Q: The target is nucleoside diphosphate kinase, an enzyme that passes phosphate groups between nucleotides. The sequence used, which may be one domain of it, is: MERTLVMIKPDGVERNLIGKIINIFEEKGLKVVAIKKLRLTKEQAKAFYIVHKDRPFYESLTDYISSGSVVAIVFEGENAIKKVREIMGATDPKDAEEGTIRKLFGLNKEKNTVHGSDSPESAKKEINFFFSESELIAAE
The starting binder, a minibinder of 69 residues, is: GPEHFDNSRYISAPLFLIDLESELHELQQNPGPGTADKIQMTESDIEETEEMIDELEEARERERRAQYQ

Predicted structure:
């Protein structure tokens, strides 16, 4: 069983989409292992996106992700990383296929509602950013 | 919608760019039918988003300099 991180972005949280998004993933056979609602500090946002520290938009990026509450969710399932990203849909909501989260709930290309880990390496790093080992073991 | 929605386009564009770059990488690593068209669309979206970010970052820098002169 593979684990991946989903983050409901500030635009999805502000619009009260948390429950609707979780339900879609669960209906597709993914299991919630852990869930946490938080507001990232600017310093936490900078740590999460540290690989982009040298890009000219780094301050704007970290300002945005810390501008409102997010929900971090660990999902588990067979091929969960790929499956989550398929359920999310294309990055631009306008191009997302019917039934995907971004087609259903995306406002525009900049406010596309959800993040999902894009590789096993990023999934491990992103999960450990939001959750301690004790939080994951207890969730089974 | 309200002016608050319009004001968020600049703030969120860098995050959108990162998502587009991730999508492009995935497409390049997993070729299949229709992948070339999707790559072209994603590359176009990246270019547009980069131009918007450049313009907005330049505007932010001008505002910062005006405040601190």
């Amino acid at each position: 069983m593979e684990r991946t991180l989903v983050m409901i972005k500030p635009d999805g949280v502000e619009r009260n989409l948390i429950g609707k998004i979780i339900n879609i993933f669960e209906e597709k056979g993914l299991k919630v292992v852990a869930i946490k609602k938080l507001r990232l500090t600017k310093e936490q946002a900078k740590a999460f996106y540290i690989v982009h520290k040298d890009r000219p938009f780094y301050e704007s990026l970290t300002d945005y992700i810390s501008s409102g509450s997010v929900v971090a969710i660990v999902f588990e399932g067979e091929n969960a990383i790929k499956k989550v990203r398929e359920i999310m849909g294309a990055t631009d909501p306008k191009d997302a296929e019917e039934g995907t989260i971004r087609k259903l709930f995306g406002l525009n290309k900049e406010k596309n509602t959800v993040h999902g880990s894009d590789s096993p390496e990023s999934a491990k790093k992103e999960i450990n950013f939001f959750f301690s080992e004790s939080e994951l073991i207890a969730a089974e | 919608g309200p002016e608050h929605f319009d004001n968020s386009r600049y703030i969120s564009a860098p995050l959108f760019l990162i998502d587009l770059e991730s999508e492009l990488h995935e497409l390049q690593q997993n070729p299949g039918p229709g992948t070339a068209d999707k790559i072209q669309m994603t590359e176009s979206d990246i270019e547009e988003t980069e131009e918007m970010i450049d313009e907005l970052e330049e505007a932010r820098e001008r505002e910062r300099r005006a405040q601190y002169q």
What does the binding site look like?

A: It mixes greasy and charged surface. Helices of the target supply Y49, F57, L61 and Y64, with S60 among them and the basic K82 and R85 nearby. Loops add K9, H52, R55, P56, T91 and D118. The binder lays its first helix across this surface: I11, P14, L15 and I18 pack on the greasy part, while D19, E21 and E26 pair with K9, R55 and R85. Its second helix adds contacts at the edge. The structures, like every gain or loss in binding discussed here, are computed, not measured.

Q: Take S12T+D19H. Binder S12 packs on the target's Y64 and E110, and binder D19 has a salt bridge with K9 and a hydrogen bond to N112. What happens?

A: The calculation strongly disfavors the variant, so the starting design remains the current lead. No reliable pose comes with it, so the new contacts can't be read. One likely reason is that histidine lacks the firm negative charge that pairs with K9, but S12T changed too.

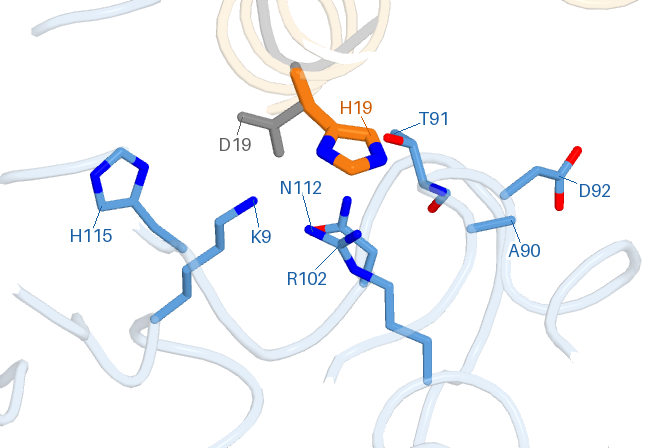
D19H laid onto the earlier design's pose, with the old side chain gray, the new one orange and target residues including K9, T91 and N112 blue. Each close-up shows one of several predicted models, with close polar atoms joined by dashes; only those that persist from model to model count as bonds in the text.

Q: And F16H+I18V? Binder F16 packs on the target's T91, D92, K109 and E110, and I18 sits on Y49, H52, F57 and L61.

A: This one scores below the current lead, which stays. The model isn't sure enough of the complex to show new contacts. Both mutations trim greasy surface, which probably costs packing, though the pair can't say which matters more.

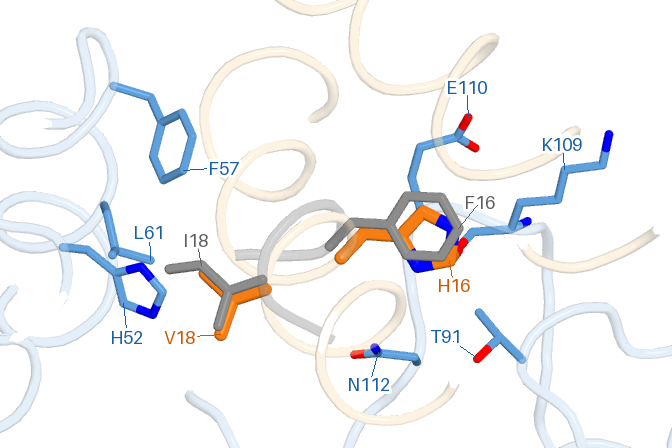
F16H and I18V beside target residues including F57, L61, T91 and K109.

Q: What about S12N+E23Q? S12 still packs on the target's Y64 and E110, while binder E23 hydrogen-bonds to T91, both its side chain and its backbone.

A: The variant is inferior by the score and is dropped. Its pose is too uncertain to interpret. Glutamine is close to glutamate in size but carries no charge; whether that or the bulkier residue at 12 does the harm is open.

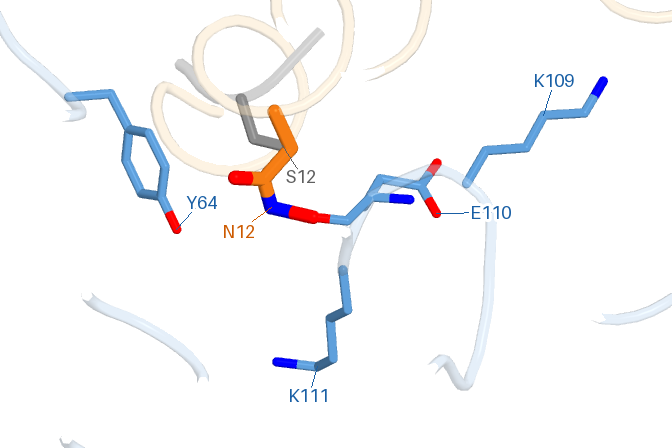
S12N near the target's Y64, K109, E110 and K111.

Q: Next, L20I+E57D. In the binder, L20 packs on the target's T91, and E57, on the second helix, hydrogen-bonds to S60.

A: The modelled interaction gets much weaker, and the current lead is unchanged. Without a trustworthy pose, the contacts offer no explanation. Aspartate keeps the charge but is shorter, so it may reach S60 less well.

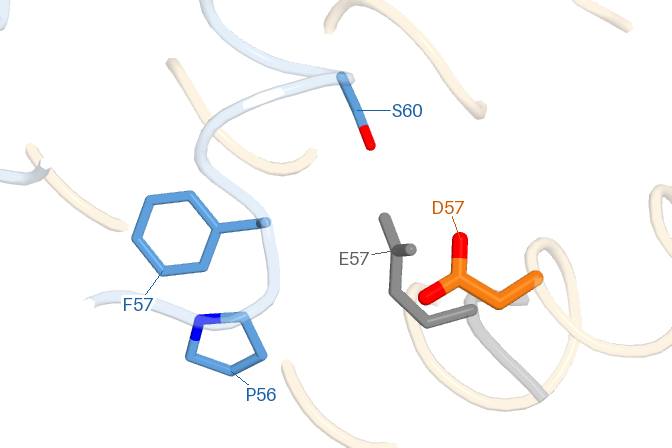
E57D near the target's P56, F57 and S60.

Q: Then I11L+I18Q, where I11 packs on the target's Y64 and I18 on Y49, H52, F57 and L61?

A: It falls far below the current lead and isn't kept. Again the prediction settles on no dependable arrangement. The polar glutamine is a poor match for a greasy patch, which is the likelier problem, since I11L stays greasy; the pair doesn't prove it.

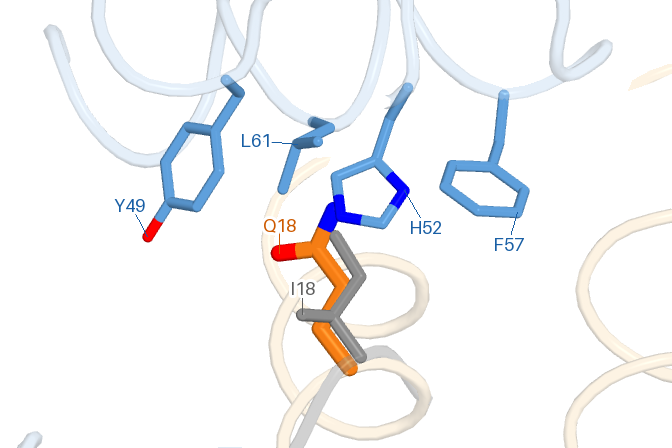
I18Q laid onto the earlier design's pose, with the target's Y49, H52, F57 and L61.

Q: D19 comes up again in D19S+R60Q. It pairs with the target's K9 and hydrogen-bonds to N112; binder R60 hydrogen-bonds to S60 and forms a salt bridge with D63.

A: The calculation disfavors this by a wide margin, and the lead stands. The new contacts are unknown for want of a confident model. Both mutations remove a charge that had an opposite partner on the target, a plausible reason for the loss.

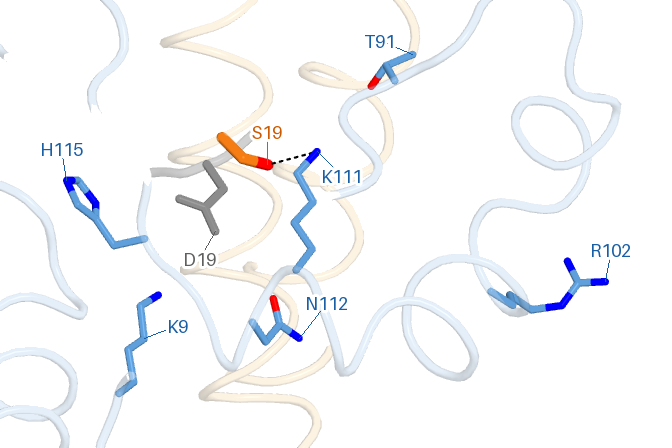
D19S near target residues including K9, T91, K111 and N112.

Q: Does keeping the charge help? In A13M+D19E, D19 has the same partners as before, and A13 only grazes the target's E110.

A: The variant still scores below the current lead, so it goes no further. Its pose can't be trusted either. Since glutamate keeps the negative charge, extra length at 19 or extra bulk at 13 may be to blame.

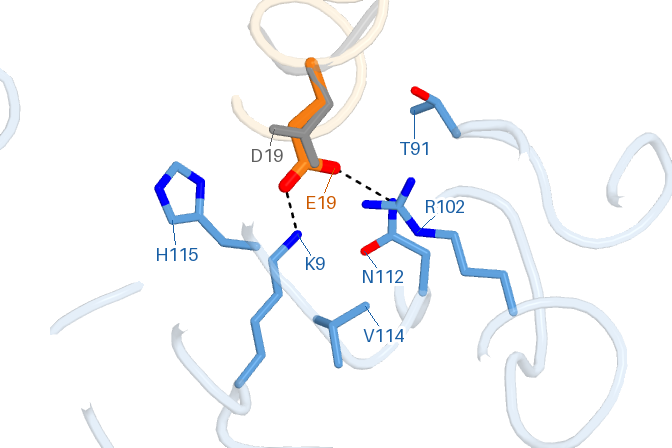
D19E near target residues including K9, T91, N112 and H115.

Q: Now P14A+M41R. Binder P14, within the first helix, packs on the target's F57 and L61; M41, on the second, packs on D95.

A: The variant is superior by a large margin and becomes the current lead. A14 still packs on F57, and R41 forms a salt bridge with D95. Elsewhere, Y10 now packs on F57 and hydrogen-bonds to the backbone of P56 and F57, while R9 loses its salt bridge with E110. Alanine suits a helix better than proline, and arginine suits an acidic neighbor, so either mutation could contribute.

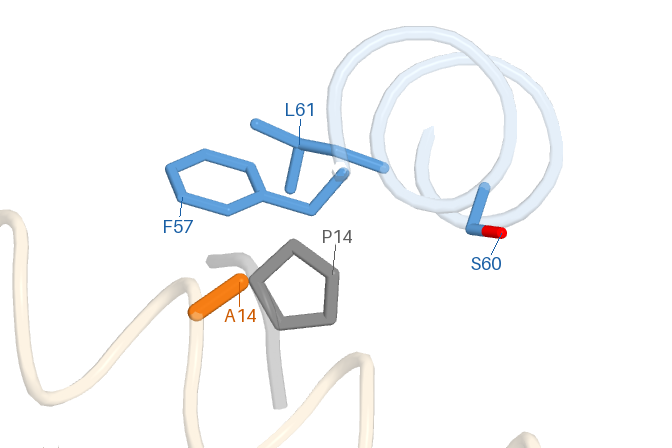
P14A near the target's F57, S60 and L61.

Q: On that new lead, S8K+E57Y. S8 has no steady contact with the target, and E57 now packs on P56.

A: The score barely moves, so the current lead is kept. Neither K8 nor Y57 holds a steady contact, though S12 now hydrogen-bonds to the backbone of the target's E110 and R60 to S60. Those gains may offset the lost packing on P56.

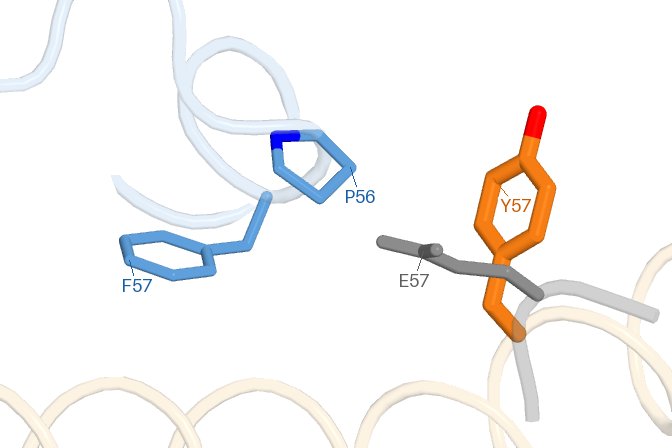
E57Y near the target's P56 and F57.

Q: And L20V+E57P, with L20 packing on the target's T91 and E57 on P56?

A: It's inferior by the score, and the lead doesn't change. Both new residues lose their steady contacts. Valine is smaller than leucine, and proline fits poorly inside a helix; either could explain the drop.

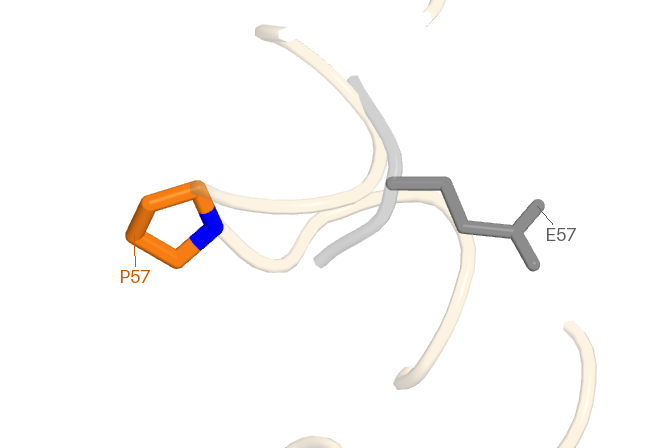
E57P with the old binder laid onto the new pose, where no target residue is close enough to be drawn.

Q: How about L20F+E21L? L20 packs on the target's T91, and E21 has a salt bridge with R55.

A: The calculation sees little difference, and the current lead stays. F20 still packs on T91, but L21 merely brushes H52 and R55. I18 swaps its packing on F57 for Y49. Losing the salt bridge isn't clearly costly here, though the larger F20 could be compensating.

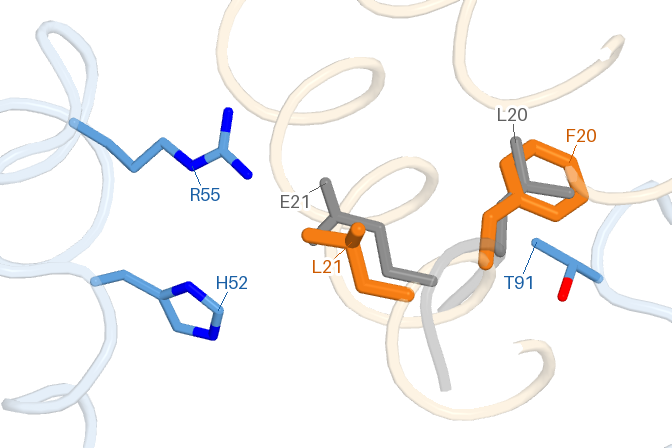
L20F and E21L near the target's H52, R55 and T91.

Q: Two greasy swaps, I11F+F16L. I11 packs on the target's S60 and Y64, and F16 on T91 and K109.

A: The modelled interaction becomes far weaker, so the lead is retained. No contacts can be read with confidence. Both positions remain greasy, so a mismatch in size or shape is a fair guess.

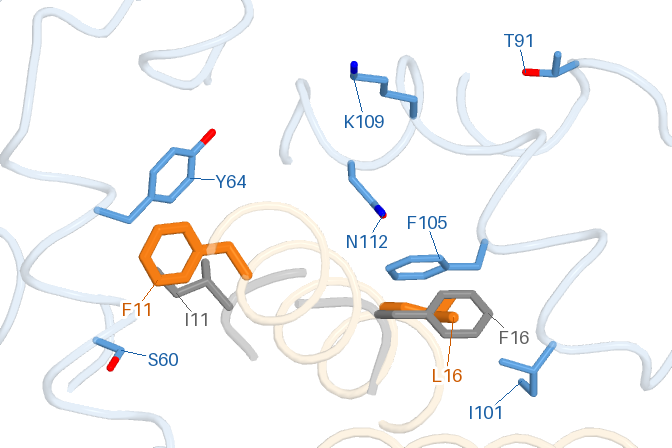
I11F and F16L near target residues including S60, Y64, T91 and K109.

Q: N7K+A59V changes residues with little role at the interface: N7 just touches the target's S60, and A59 has no steady contact.

A: The variant scores above the current lead and replaces it. Neither K7 nor V59 makes a steady contact, so the contacts don't explain the gain, and the credit can't be divided.

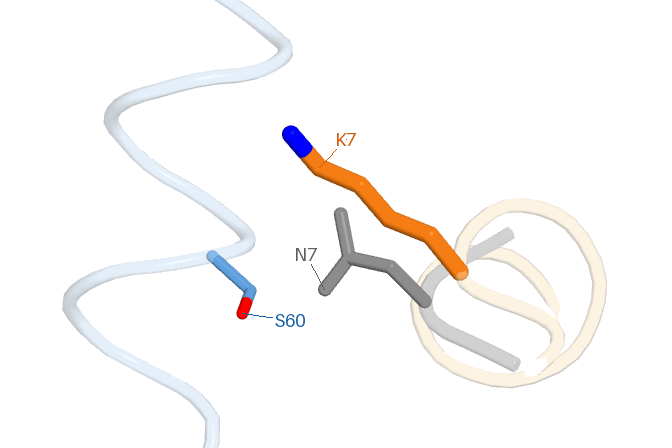
N7K near the target's S60.

Q: From that lead, E26D+D54M. E26 only skims the target's K82, and D54 has no steady contact.

A: The two are nearly level, and the current lead stays. D26 lightly touches D118, and M54 meets nothing steadily. With so little contact before or after, a small effect is unsurprising.

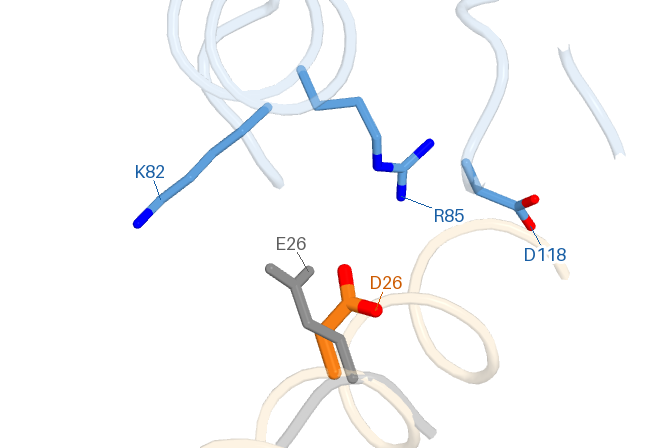
E26D near the target's K82, R85 and D118.

Q: Y10A+F16V. Y10 packs on the target's F57 and S60 and hydrogen-bonds to the backbone of P56 and F57. F16 has no steady contact in this lead.

A: This is strongly disfavored by the calculation, and the lead holds. A10 has no steady contact, and V16 only grazes K111 and N112. Alanine can't replace the ring or hydroxyl of tyrosine, a likely cause, though F16V may add to it.

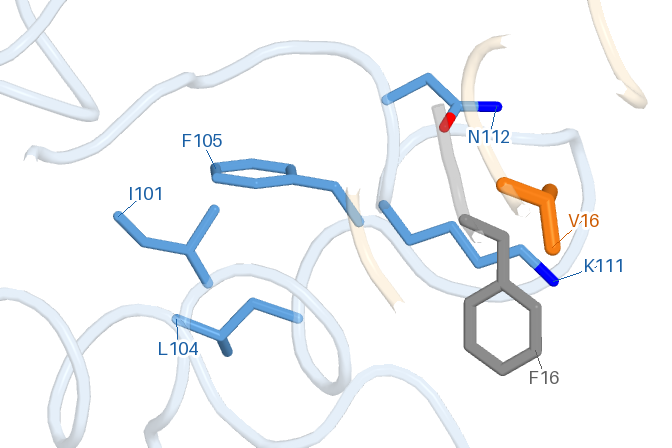
F16V near target residues including I101, F105, K111 and N112.

Q: Y10D+E21H, then, with the same Y10 contacts at stake and E21 in its salt bridge with the target's R55?

A: It scores far below the current lead and is set aside. D10 hardly meets S60, and H21 has no steady contact. Binder E50 picks up a salt bridge with R55, evidently without rescuing the score. Swapping an aromatic side chain for a small charged one probably hurts against F57.

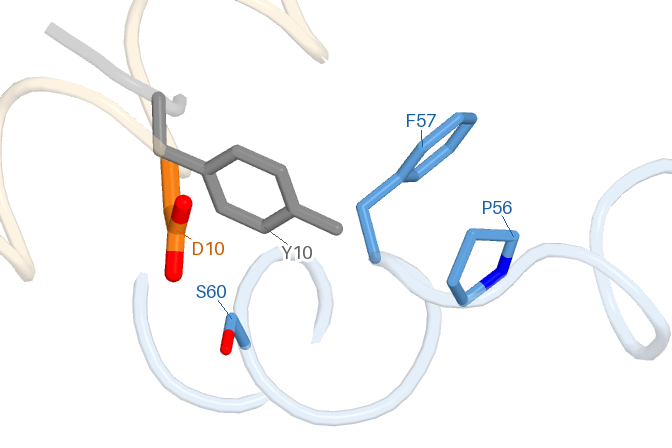
Y10D near the target's P56, F57 and S60.

Q: S8K+E57Y returns, now on the newer lead. S8 is still free of steady contact, and E57 packs on the target's P56.

A: Once more there's no real change, and the lead is kept. K8 comes lightly against D11, and Y57 packs on P56 as E57 did. That preserved packing fits the flat result.

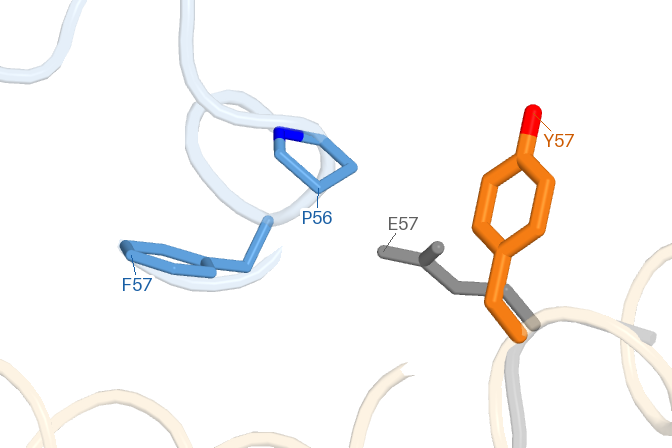
E57Y on the newer lead, near the target's P56 and F57.

Q: I11P+F16N: I11 packs on the target's S60 and Y64, while F16 makes no steady contact.

A: The predicted binding is much weaker, and the lead remains. Yet P11 still packs on S60 and Y64, and N16 gains packing on T91 and K109 plus hydrogen bonds to N112 and the backbone of N108 and K109. Y10, however, loses its hydrogen bonds to the backbone of P56 and F57. Proline probably strains the helix, a cost that the added contacts don't repay.

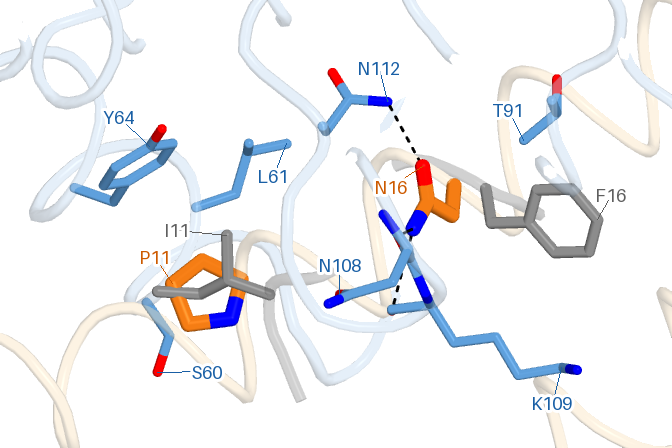
I11P and F16N near target residues including S60, Y64, K109 and N112.

Q: And I18V+E21L? I18 packs on the target's H52 and F57, and E21 pairs with R55.

A: The variant is inferior by a large margin, so the current lead stays. The whole pose shifts: V18 packs on Y49, H52 and L61, L21 only brushes H52 and R55, and L15 lets go of K9. Valine's smaller side chain may fill the F57 side less well, but the lost charge at 21 is changed alongside it.

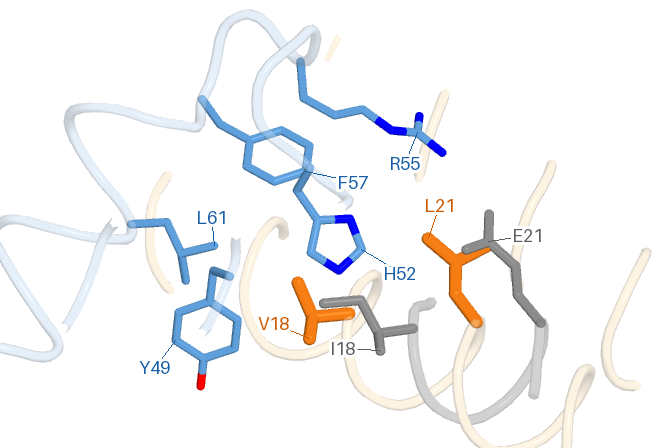
I18V and E21L near the target's Y49, H52, R55, F57 and L61.

Q: Which design comes out best overall?

A: The one carrying P14A, M41R, N7K and A59V, which scores far above the start, with a confidently predicted interface. Its sequence is: GPEHFDKSRYISAALFLIDLESELHELQQNPGPGTADKIQRTESDIEETEEMIDELEEVRERERRAQYQ

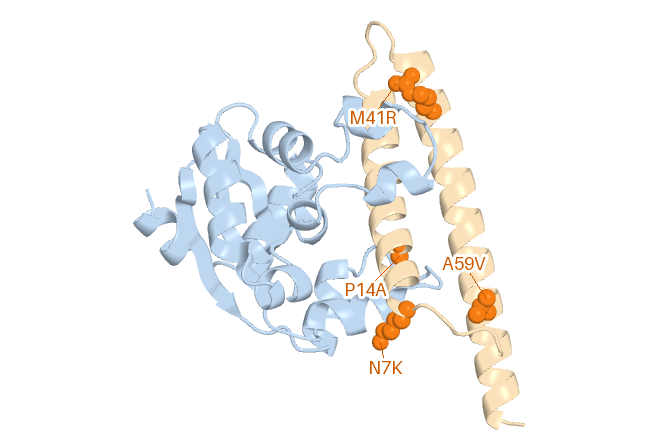
The whole final complex, with the target pale blue, the binder pale orange and the side chains that differ from the start as orange spheres.

Q: So what does this target want from a binder?

A: The predictions favor a first helix that carries the interface. Position 10 wants a tyrosine, to pack on the target's F57 and S60 and hydrogen-bond to the loop backbone; both replacements fare far worse, though each came with a partner. Positions 11 and 18 favor isoleucine over every alternative tried, again always in pairs. At 14, alanine comes with the largest gain, shared with M41R, whose salt bridge with D95 isn't among the final design's main contacts.

Acidic residues suit the basic rim, but unevenly. Every change at D19 scores worse, even to glutamate, while E21 can become leucine alongside L20F at little cost. E57 tolerates tyrosine, but its changes to aspartate and proline come in losing pairs. What to avoid, as far as these pairs show, is polar or undersized residues facing the greasy patch, and proline inside the helices. Contacts alone are an imperfect guide: N7K+A59V gains without any new ones, and I11P+F16N loses despite several.